# Reading a nanobody interface on a Nocardia carrier domain

The binder covers a helical face of a carrier domain-containing protein from Nocardia asteroides, together with the loop that follows it. This surface mixes nonpolar side chains with acidic ones. The binder is a 125-residue nanobody (VHH).

Target sequence: MTHAELVSKLVEILGEVTEGAVPPNVDTTGPQSIRALKLTSVKLLAFMVEVEDVLGIEWDDDMAPDTTASFEALAGYIYRQQQEAGAR

Starting binder sequence: QVQLVESGGGLVQTGGSLRLSCAASGRTSSIYSVGWFRQAPGKEREFVSSIWKLLGMTFYANSVKGRFTISRDNAKNTVYLQMNSLKAEDTAVYYCAALTRPPPPSNLFGGYDYWGQGTQVTVSS

Predicted starting complex, target first:
């Protein structure tokens, strides 16, 4: 998937996990676009677990905390992991 | 494939403290989360606390927030539960459990698939 497609998919999943509280037209720009939503820890965990399941990825043990701060950072992390898996 | 052994239980007075340990062995790299659960006689087992590989996130049941602290030592493959300000209602057998498969978002705190033998905690007045 492209980075832009990943951002769109992340918004879709977050909308499902938050039961519509995060709308499809959420502002995805900037380095704090997820953090600014002030998700509860339970909602953030649910989101990250669902992303892992839907996209077939695995979060690294040492993932930087800022990876979840924005849609762009998170999409970038996923994009890199998919490129590494595809190289096989 | 994962083995869990609890320790640190015992008898303690109300207001006292105990520290439980959960030593993991086997395929510990497959562990998404380690949780503590407890069961008092005649009651269903209930969630107490968990710590997740993902960002080291921690979660607590409302009944223990501010009194219990979960932590982990990755070098020792051990998870700890520090229990402070203990109350009579904390009396139970405490189990540690490991989640080794991705949980569904609707049941993040269920589906733990490996369990320790349990350690008794008794809080007396």
């Amino acid at each position: 998937m492209t980075h832009a497609e990943l951002v769109s998919k992340l918004v879709e999943i977050l909308g499902e996990v938050t039961e519509g509280a995060v709308p499809p037209n959420v502002d995805t720009t900037g380095p704090q676009s997820i953090r600014a939503l002030k998700l509860t820890s339970v909602k953030l965990l649910a989101f990250m677990v669902e992303v892992e399941d839907v996209l077939g990825i695995e979060w690294d043990d040492d993932m930087a905390p800022d990876t979840t701060a924005s849609f762009e950072a998170l999409a970038g992390y996923i994009y890199r992991q998919q490129q590494e898996a595809g190289a096989r | 494939q994962v083995q869990l052994v609890e320790s640190g239980g015992g008898l303690v007075q109300t207001g006292g403290s105990l520290r439980l340990s959960c030593a993991a062995s086997g395929r510990t790299s497959s562990i998404y989360s380690v949780g503590w659960f407890r069961q008092a006689p005649g009651k269903e087992r209930e969630f107490v606390s968990s710590i997740w590989k993902l960002l080291g996130m921690t979660f607590y049941a409302n009944s223990v927030k501010g009194r219990f602290t979960i932590s982990r030592d990755n070098a020792k493959n051990t998870v700890y539960l520090q229990m402070n300000s203990l109350k009579a209602e904390d009396t139970a057998v405490y189990y540690c459990a490991a989640l080794t498969r991705p949980p569904p978002p609707s049941n993040l705190f269920g589906g733990y698939d490996y369990w320790g033998q349990g350690t008794q905690v008794t809080v007396s007045s």

All structures and binding outcomes here are computed, not measured. Residues are numbered sequentially along each chain, not by an antibody scheme. Each variant adds one binder mutation to the reference, meaning the best design so far, and is compared with it.

## p.Leu54Pro

Might the p.Leu54Pro variant be expected to bind the target more poorly? No; binding should be similar, and the starting design remains the reference.

In CDR2, proline lies against the target's Met48 and Trp59, just as leucine does. Elsewhere, binder Tyr32 gains contact with target Val49 and a hydrogen bond to Glu52, while binder Lys53 and Pro103 lose their packing against Asp61 and Val49, respectively. These shifts may cancel out.

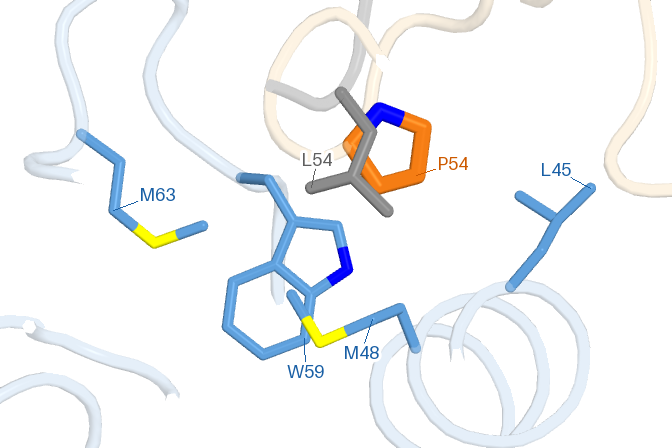
The p.Leu54Pro mutation near Leu45, Met48, Trp59 and Met63, with the old side chain gray, the new one orange and target residues blue. These views use one predicted model apiece and draw its polar contacts as dashes; a bond that most other predictions lack is treated as absent in the text.

## p.Phe109Ser

Is p.Phe109Ser likely to be harmful to binding? Yes, likely very harmful, so it is dropped.

Phe109, in CDR3, only grazes the target's Val42, and serine makes no lasting contact. The neighboring binder residue Leu108 also loses target Val49. So large a penalty for so faint a contact suggests that the ring helps support the loop.

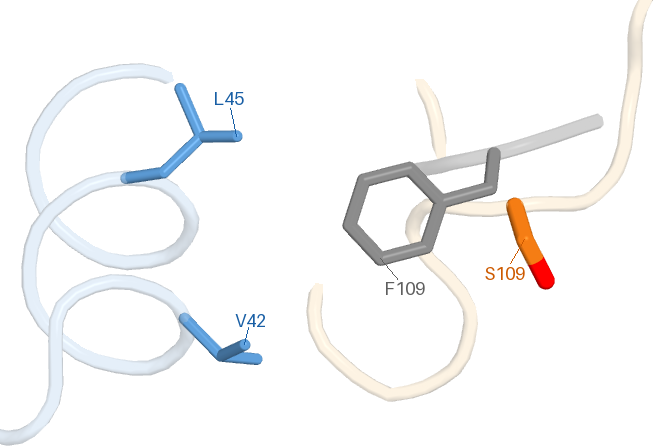
The p.Phe109Ser mutation beside target Val42 and Leu45.

## p.Phe59Met

What is the call on p.Phe59Met: keep, cut or indifferent? Cut; predicted binding worsens.

The CDR2 phenylalanine spans Ser41, Val42 and Leu45 on the target helix, whereas methionine holds only Val42. Binder Met57 also loses Ser41, and binder Leu108 loses Val49. A flexible chain seems to cover this patch less well than a flat ring.

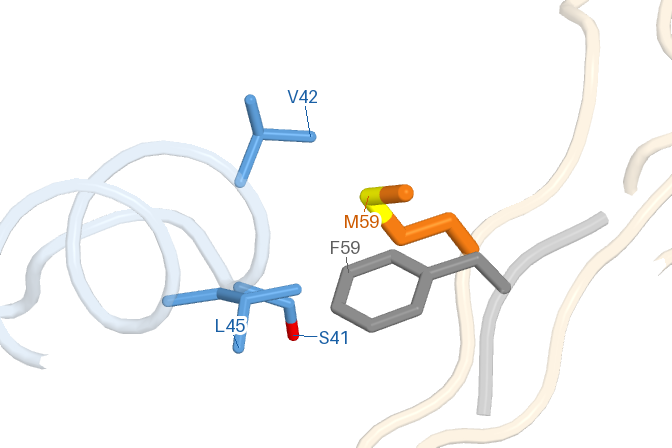
The p.Phe59Met mutation with target Ser41, Val42 and Leu45.

## p.Leu108Ala

Does p.Leu108Ala make this binder stickier to the target? No, it is predicted to be far less sticky and is discarded.

Leu108 reaches from CDR3 to the target's Leu45, Ala46 and Val49. Alanine is probably too short to cover this nonpolar patch, but the variant's placement on the target is too uncertain for its contacts to be described.

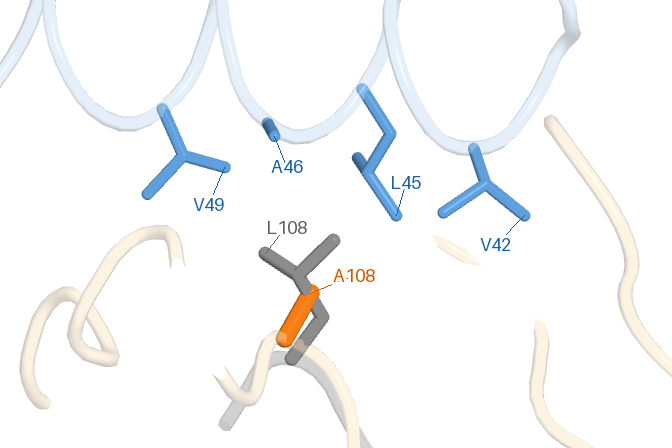
The p.Leu108Ala mutation near target Val42, Leu45, Ala46 and Val49.

## p.Tyr32Arg

Does binding survive p.Tyr32Arg intact? Yes, and it is predicted to improve, making this variant the new reference.

Tyr32, in CDR1, merely brushes the target's Glu52. Arginine, long and positively charged, forms a salt bridge with it. That pairing probably outweighs the accompanying loss of contact between binder Pro105 and target Glu50.

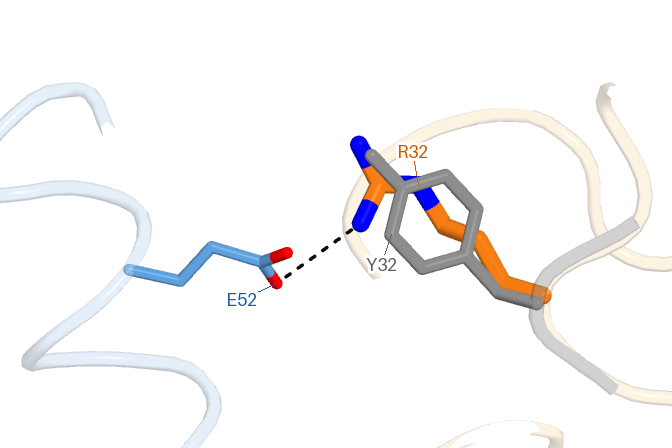
The p.Tyr32Arg mutation beside target Glu52.

## p.Leu55Ile

Is the p.Leu55Ile variant likely to gain or lose affinity? It is likely to lose a great deal, and Leu55 stays.

This CDR2 leucine rests against Met63 in the target's loop, while isoleucine meets Thr68 instead. The two side chains are equal in size, but isoleucine branches nearer the backbone, so shape is the probable cause.

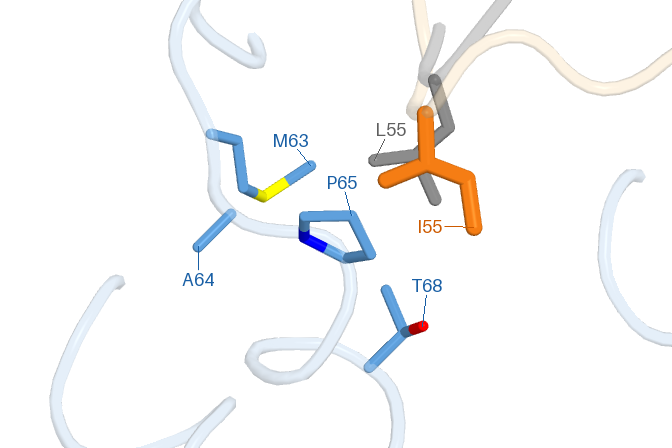
The p.Leu55Ile mutation with target Met63, Ala64, Pro65 and Thr68.

## p.Phe109Leu

Might the p.Phe109Leu variant be expected to bind more poorly? Yes, poorer binding is expected, so the reference stands.

Phenylalanine's light touch on target Val42 and Leu45 disappears, although binder Pro105 regains target Glu50. Leucine costs less than serine did on the earlier reference, which fits the idea that nonpolar bulk supports CDR3 and that the full ring does so best.

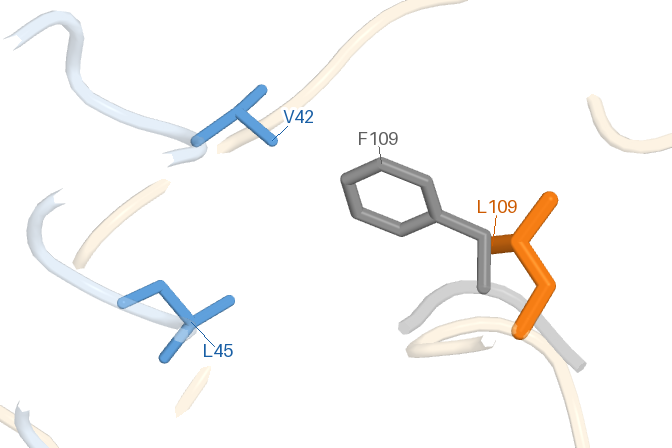
The p.Phe109Leu mutation near target Val42 and Leu45.

## p.Phe59Val

Is p.Phe59Val likely to harm binding? Yes, the predicted harm is large, and the mutation is set aside.

Where phenylalanine covers the target's Ser41, Val42 and Leu45, valine only skims Val42 and Leu45. It is nonpolar, but apparently lacks the reach this position needs.

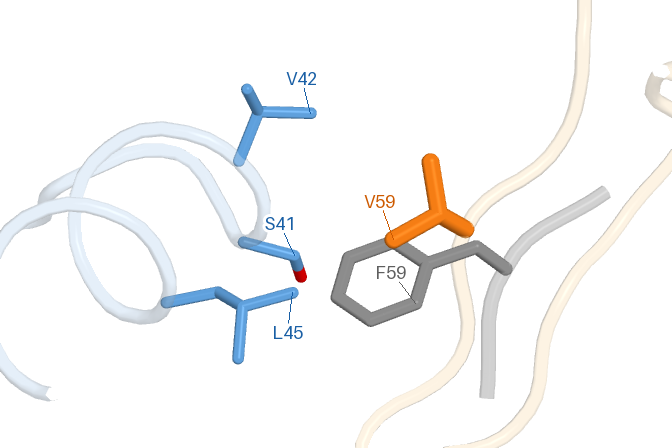
The p.Phe59Val mutation facing target Ser41, Val42 and Leu45.

## p.Phe59Tyr

Keep, cut or indifferent: which is it for p.Phe59Tyr? Cut; modelled binding weakens.

Tyrosine preserves the ring's contacts with target Ser41, Val42 and Leu45, and adds a hydrogen bond to the Ser41 backbone. However, binder Met57 loses its hold on target Ser41 and Leu44. Accommodating the hydroxyl may cost more in neighboring packing than the new bond repays.

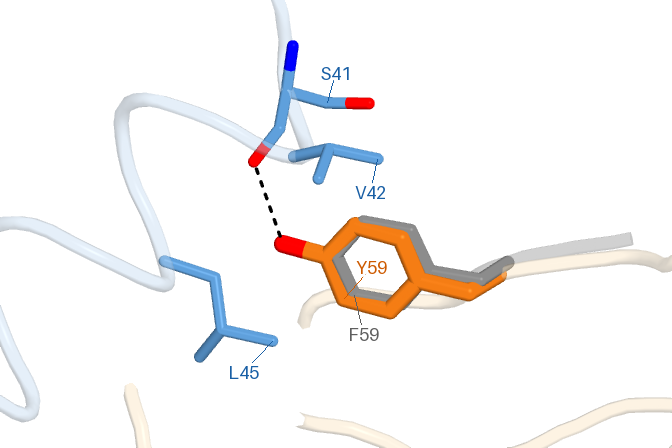
The p.Phe59Tyr mutation alongside target Ser41, Val42 and Leu45.

## p.Phe59Asn

Does p.Phe59Asn make the binder stickier? No, it should be much less sticky, and Phe59 is retained.

A small polar amide replaces the ring that covers target Ser41, Val42 and Leu45. The variant has no reliably modelled binding position, so its contacts are unknown. Like the other replacements, it suggests that this patch prefers a broad, wholly nonpolar side chain.

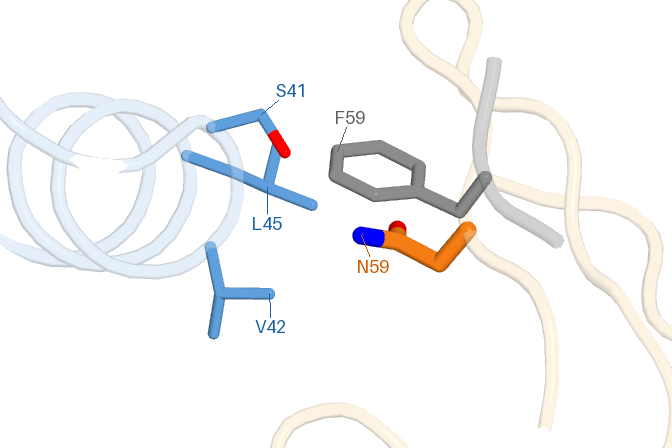
The p.Phe59Asn mutation near target Ser41, Val42 and Leu45.

## p.Pro105Ala

Does binding come through p.Pro105Ala intact? Yes, and it is computed to strengthen. The reference now carries Arg32 and Ala105.

In the preceding reference, this CDR3 proline has no persistent contact with the target. Alanine settles against target Ala46. Removing a rigid ring from a run of prolines may let the loop fit the helix more closely.

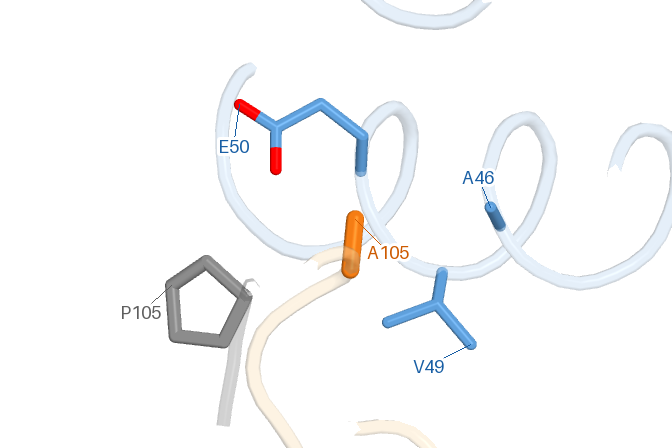
The p.Pro105Ala mutation with target Ala46, Val49 and Glu50.

## p.Leu108Ala with Arg32 and Ala105

On this reference, is p.Leu108Ala likely to gain or lose affinity? A large loss is likely, and Leu108 stays.

Leucine's coverage of target Leu45, Ala46 and Val49 shrinks to a glancing contact with Leu45. Binder Ala105 also loses target Ala46, and binder Leu54 loses Met63, which it reaches in this reference. Leucine's bulk therefore seems to steady the interface beyond its own patch.

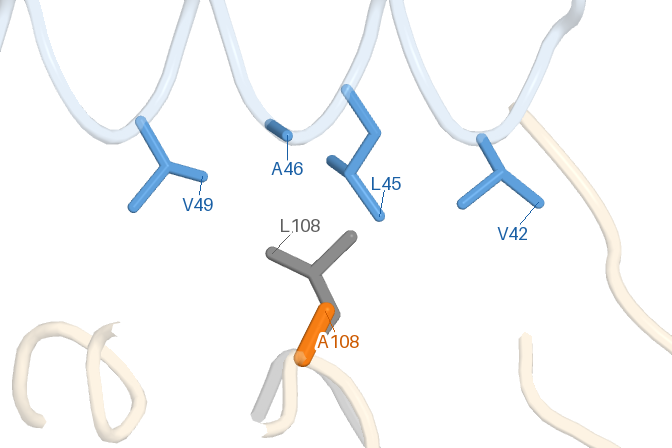
The p.Leu108Ala mutation facing target Val42, Leu45, Ala46 and Val49.

## p.Leu54Gly

Might p.Leu54Gly be expected to weaken binding? Yes, far poorer binding is expected, so it is not carried forward.

Glycine gives up leucine's contacts with target Met48, Trp59 and Met63, making a backbone hydrogen bond to Asp61 instead. Binder Leu55 picks up Met48 and Trp59, and binder Trp52 picks up Val49, while Ala105 loses target Ala46. The rearrangement apparently cannot replace a nonpolar side chain at this position.

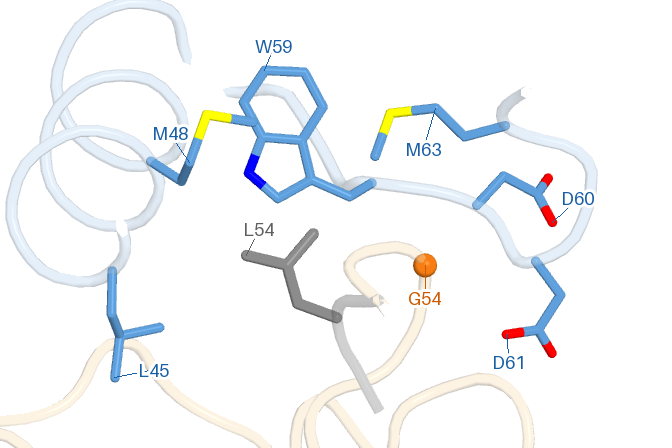
The p.Leu54Gly mutation among target Leu45, Met48, Trp59, Asp60, Asp61 and Met63.

## p.Arg32Ser

Is p.Arg32Ser likely to be harmful? Yes, predicted binding falls sharply, and the variant is dropped.

In this reference, arginine forms salt bridges with the target's Glu52 and Glu58. Serine, short and uncharged, holds neither, and binder Leu54 loses target Met63. The missing charge pairs are the likeliest explanation.

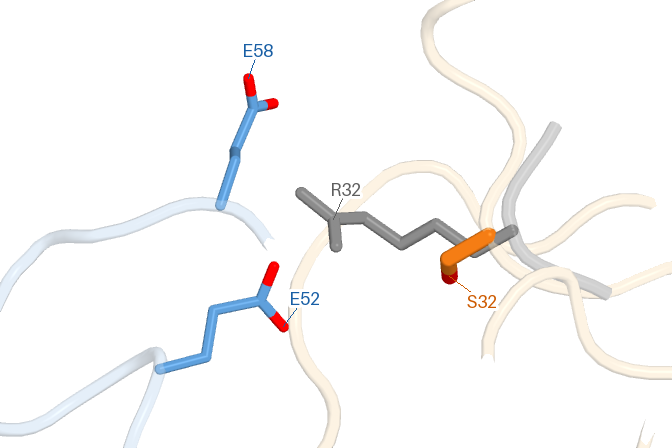
The p.Arg32Ser mutation near target Glu52 and Glu58.

## p.Val34Thr

What about p.Val34Thr: keep, cut or indifferent? Indifferent; predicted binding is about level, and the reference keeps valine.

Neither side chain at this CDR1 position makes sustained contact with the target. Threonine also resembles valine in shape, which may be why its hydroxyl is tolerated.

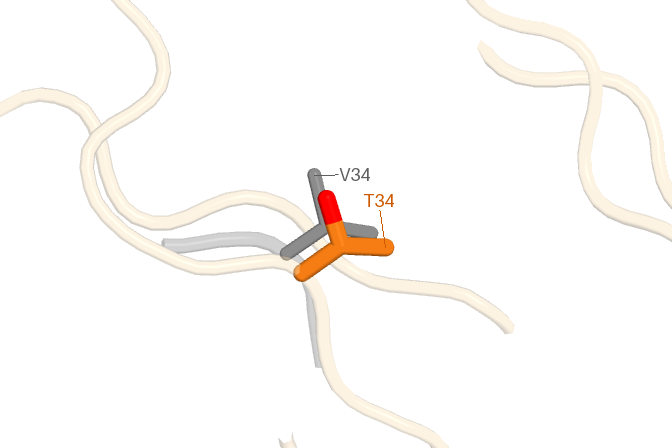
The p.Val34Thr mutation, with no target residue close enough to be drawn.

## p.Arg32Leu

Does p.Arg32Leu make the binder stickier? No, it is modelled as far less sticky, so Arg32 remains.

The salt bridges to target Glu52 and Glu58 vanish, and leucine finds no stable partner. Binder Pro102 gains contact with Glu52, while binder Leu54 loses Met63. Taken with tyrosine and serine, this points to positive charge, more than bulk, as the useful feature.

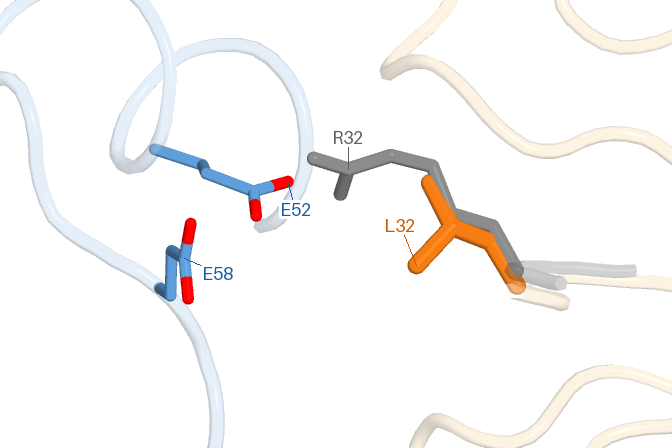
The p.Arg32Leu mutation beside target Glu52 and Glu58.

## p.Leu54Ser

Does binding survive p.Leu54Ser intact? No, it is predicted to weaken greatly, and the mutation is discarded.

Leucine nestles against target Met48, Trp59 and Met63, but serine only grazes Met48, Glu52 and Trp59. Binder Ala105 also loses target Ala46. Since proline was tolerated in the starting design, the need seems to be for a nonpolar surface, which neither serine nor glycine adequately supplies.

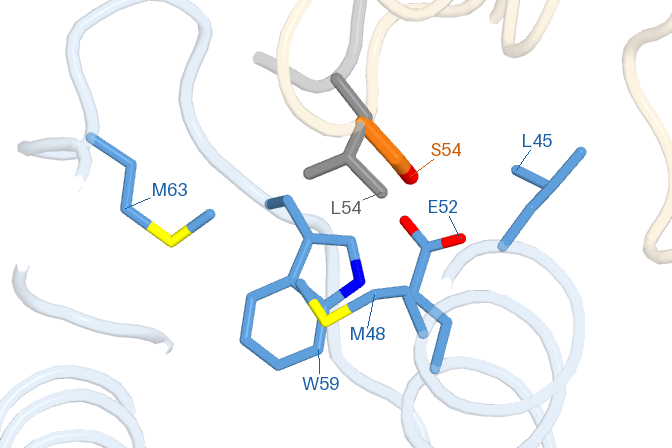
The p.Leu54Ser mutation with target Leu45, Met48, Glu52, Trp59 and Met63.

## p.Pro102Leu

Is the p.Pro102Leu variant likely to gain or lose affinity? It is likely to gain, and it becomes the reference.

This CDR3 proline does not consistently engage the target, whereas leucine reaches Val49, Glu52 and Asp53. It presumably covers the valine and the carbon portions of the acidic residues. Binder Arg32 loses its salt bridge to Glu58 but keeps Glu52, and the added packing appears to be worth the exchange.

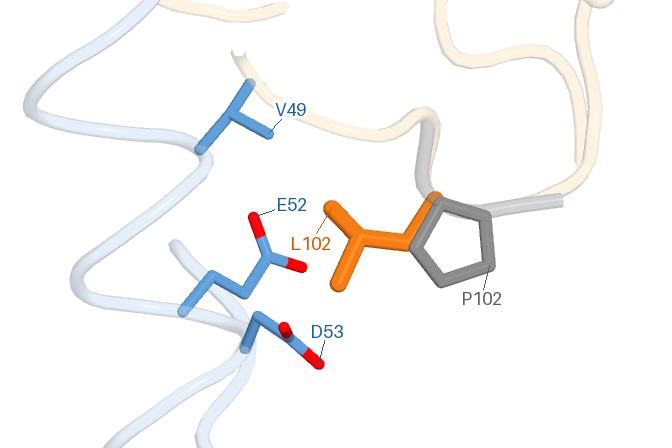
The p.Pro102Leu mutation with target Val49, Glu52 and Asp53.

## p.Pro103Phe

Might the p.Pro103Phe variant be expected to bind more poorly? Yes, much poorer binding is expected, and Pro103 stays.

This CDR3 proline sits against the target's Val49. Phenylalanine, though larger, makes no lasting contact, and binder Leu102 loses target Val49 and Asp53. Proline may hold the loop in a shape that presents both residues to the helix.

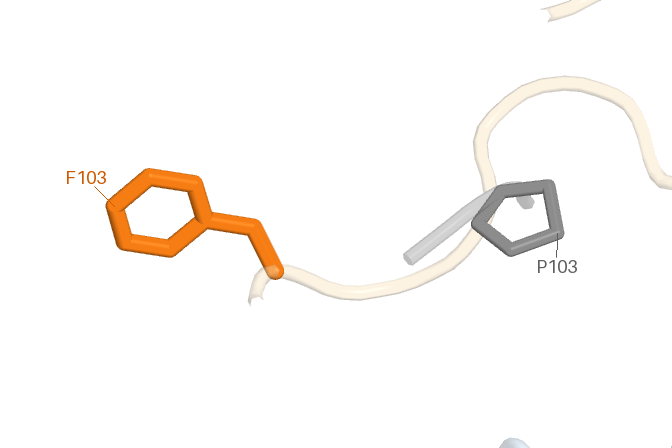
The p.Pro103Phe mutation, with the old binder overlaid on the new pose and no target residue near enough to be drawn.

## The resulting design

The best design combines p.Tyr32Arg, p.Pro105Ala and p.Pro102Leu. It is predicted to bind far better than the starting nanobody, and its interface is modelled with confidence.

Final binder sequence: QVQLVESGGGLVQTGGSLRLSCAASGRTSSIRSVGWFRQAPGKEREFVSSIWKLLGMTFYANSVKGRFTISRDNAKNTVYLQMNSLKAEDTAVYYCAALTRLPPASNLFGGYDYWGQGTQVTVSS

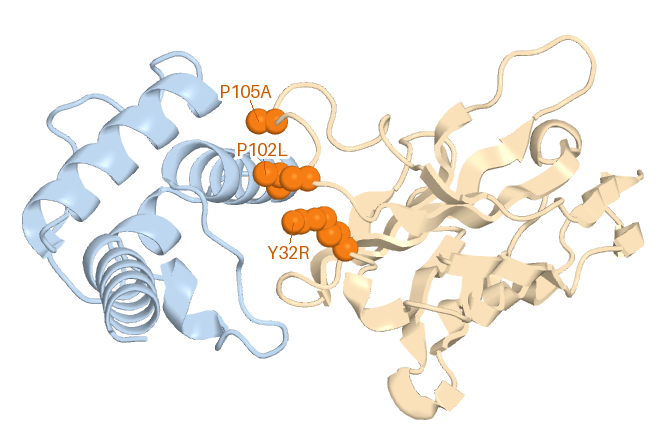
The whole final complex, with the target pale blue, the binder pale orange and the side chains that differ from the start as orange spheres.

## What this target wants from a binder

The predictions favor close nonpolar coverage of the target helix and its adjoining loop. On the binder, that means phenylalanine at 59 over Ser41, Val42 and Leu45, and leucine at 108 over Leu45, Ala46 and Val49. Position 54 needs a nonpolar side chain against Met48 and Trp59, and position 55 favors leucine against Met63. Binder Trp52 and Met57 add to the helix coverage, and Lys53 pairs with target Asp61, though these residues are never varied.

The models also favor arginine at binder position 32 opposite Glu52, leucine at 102 reaching Val49, Glu52 and Asp53, and alanine at 105 against Ala46. Binder Pro103 and Phe109 appear worth preserving, perhaps because they shape CDR3.

The predictions argue against small or polar replacements for the nonpolar anchors, against removing the charge at 32, and against a bulky ring at 103. Even near matches, such as isoleucine at 55 or tyrosine at 59, are expected to weaken binding.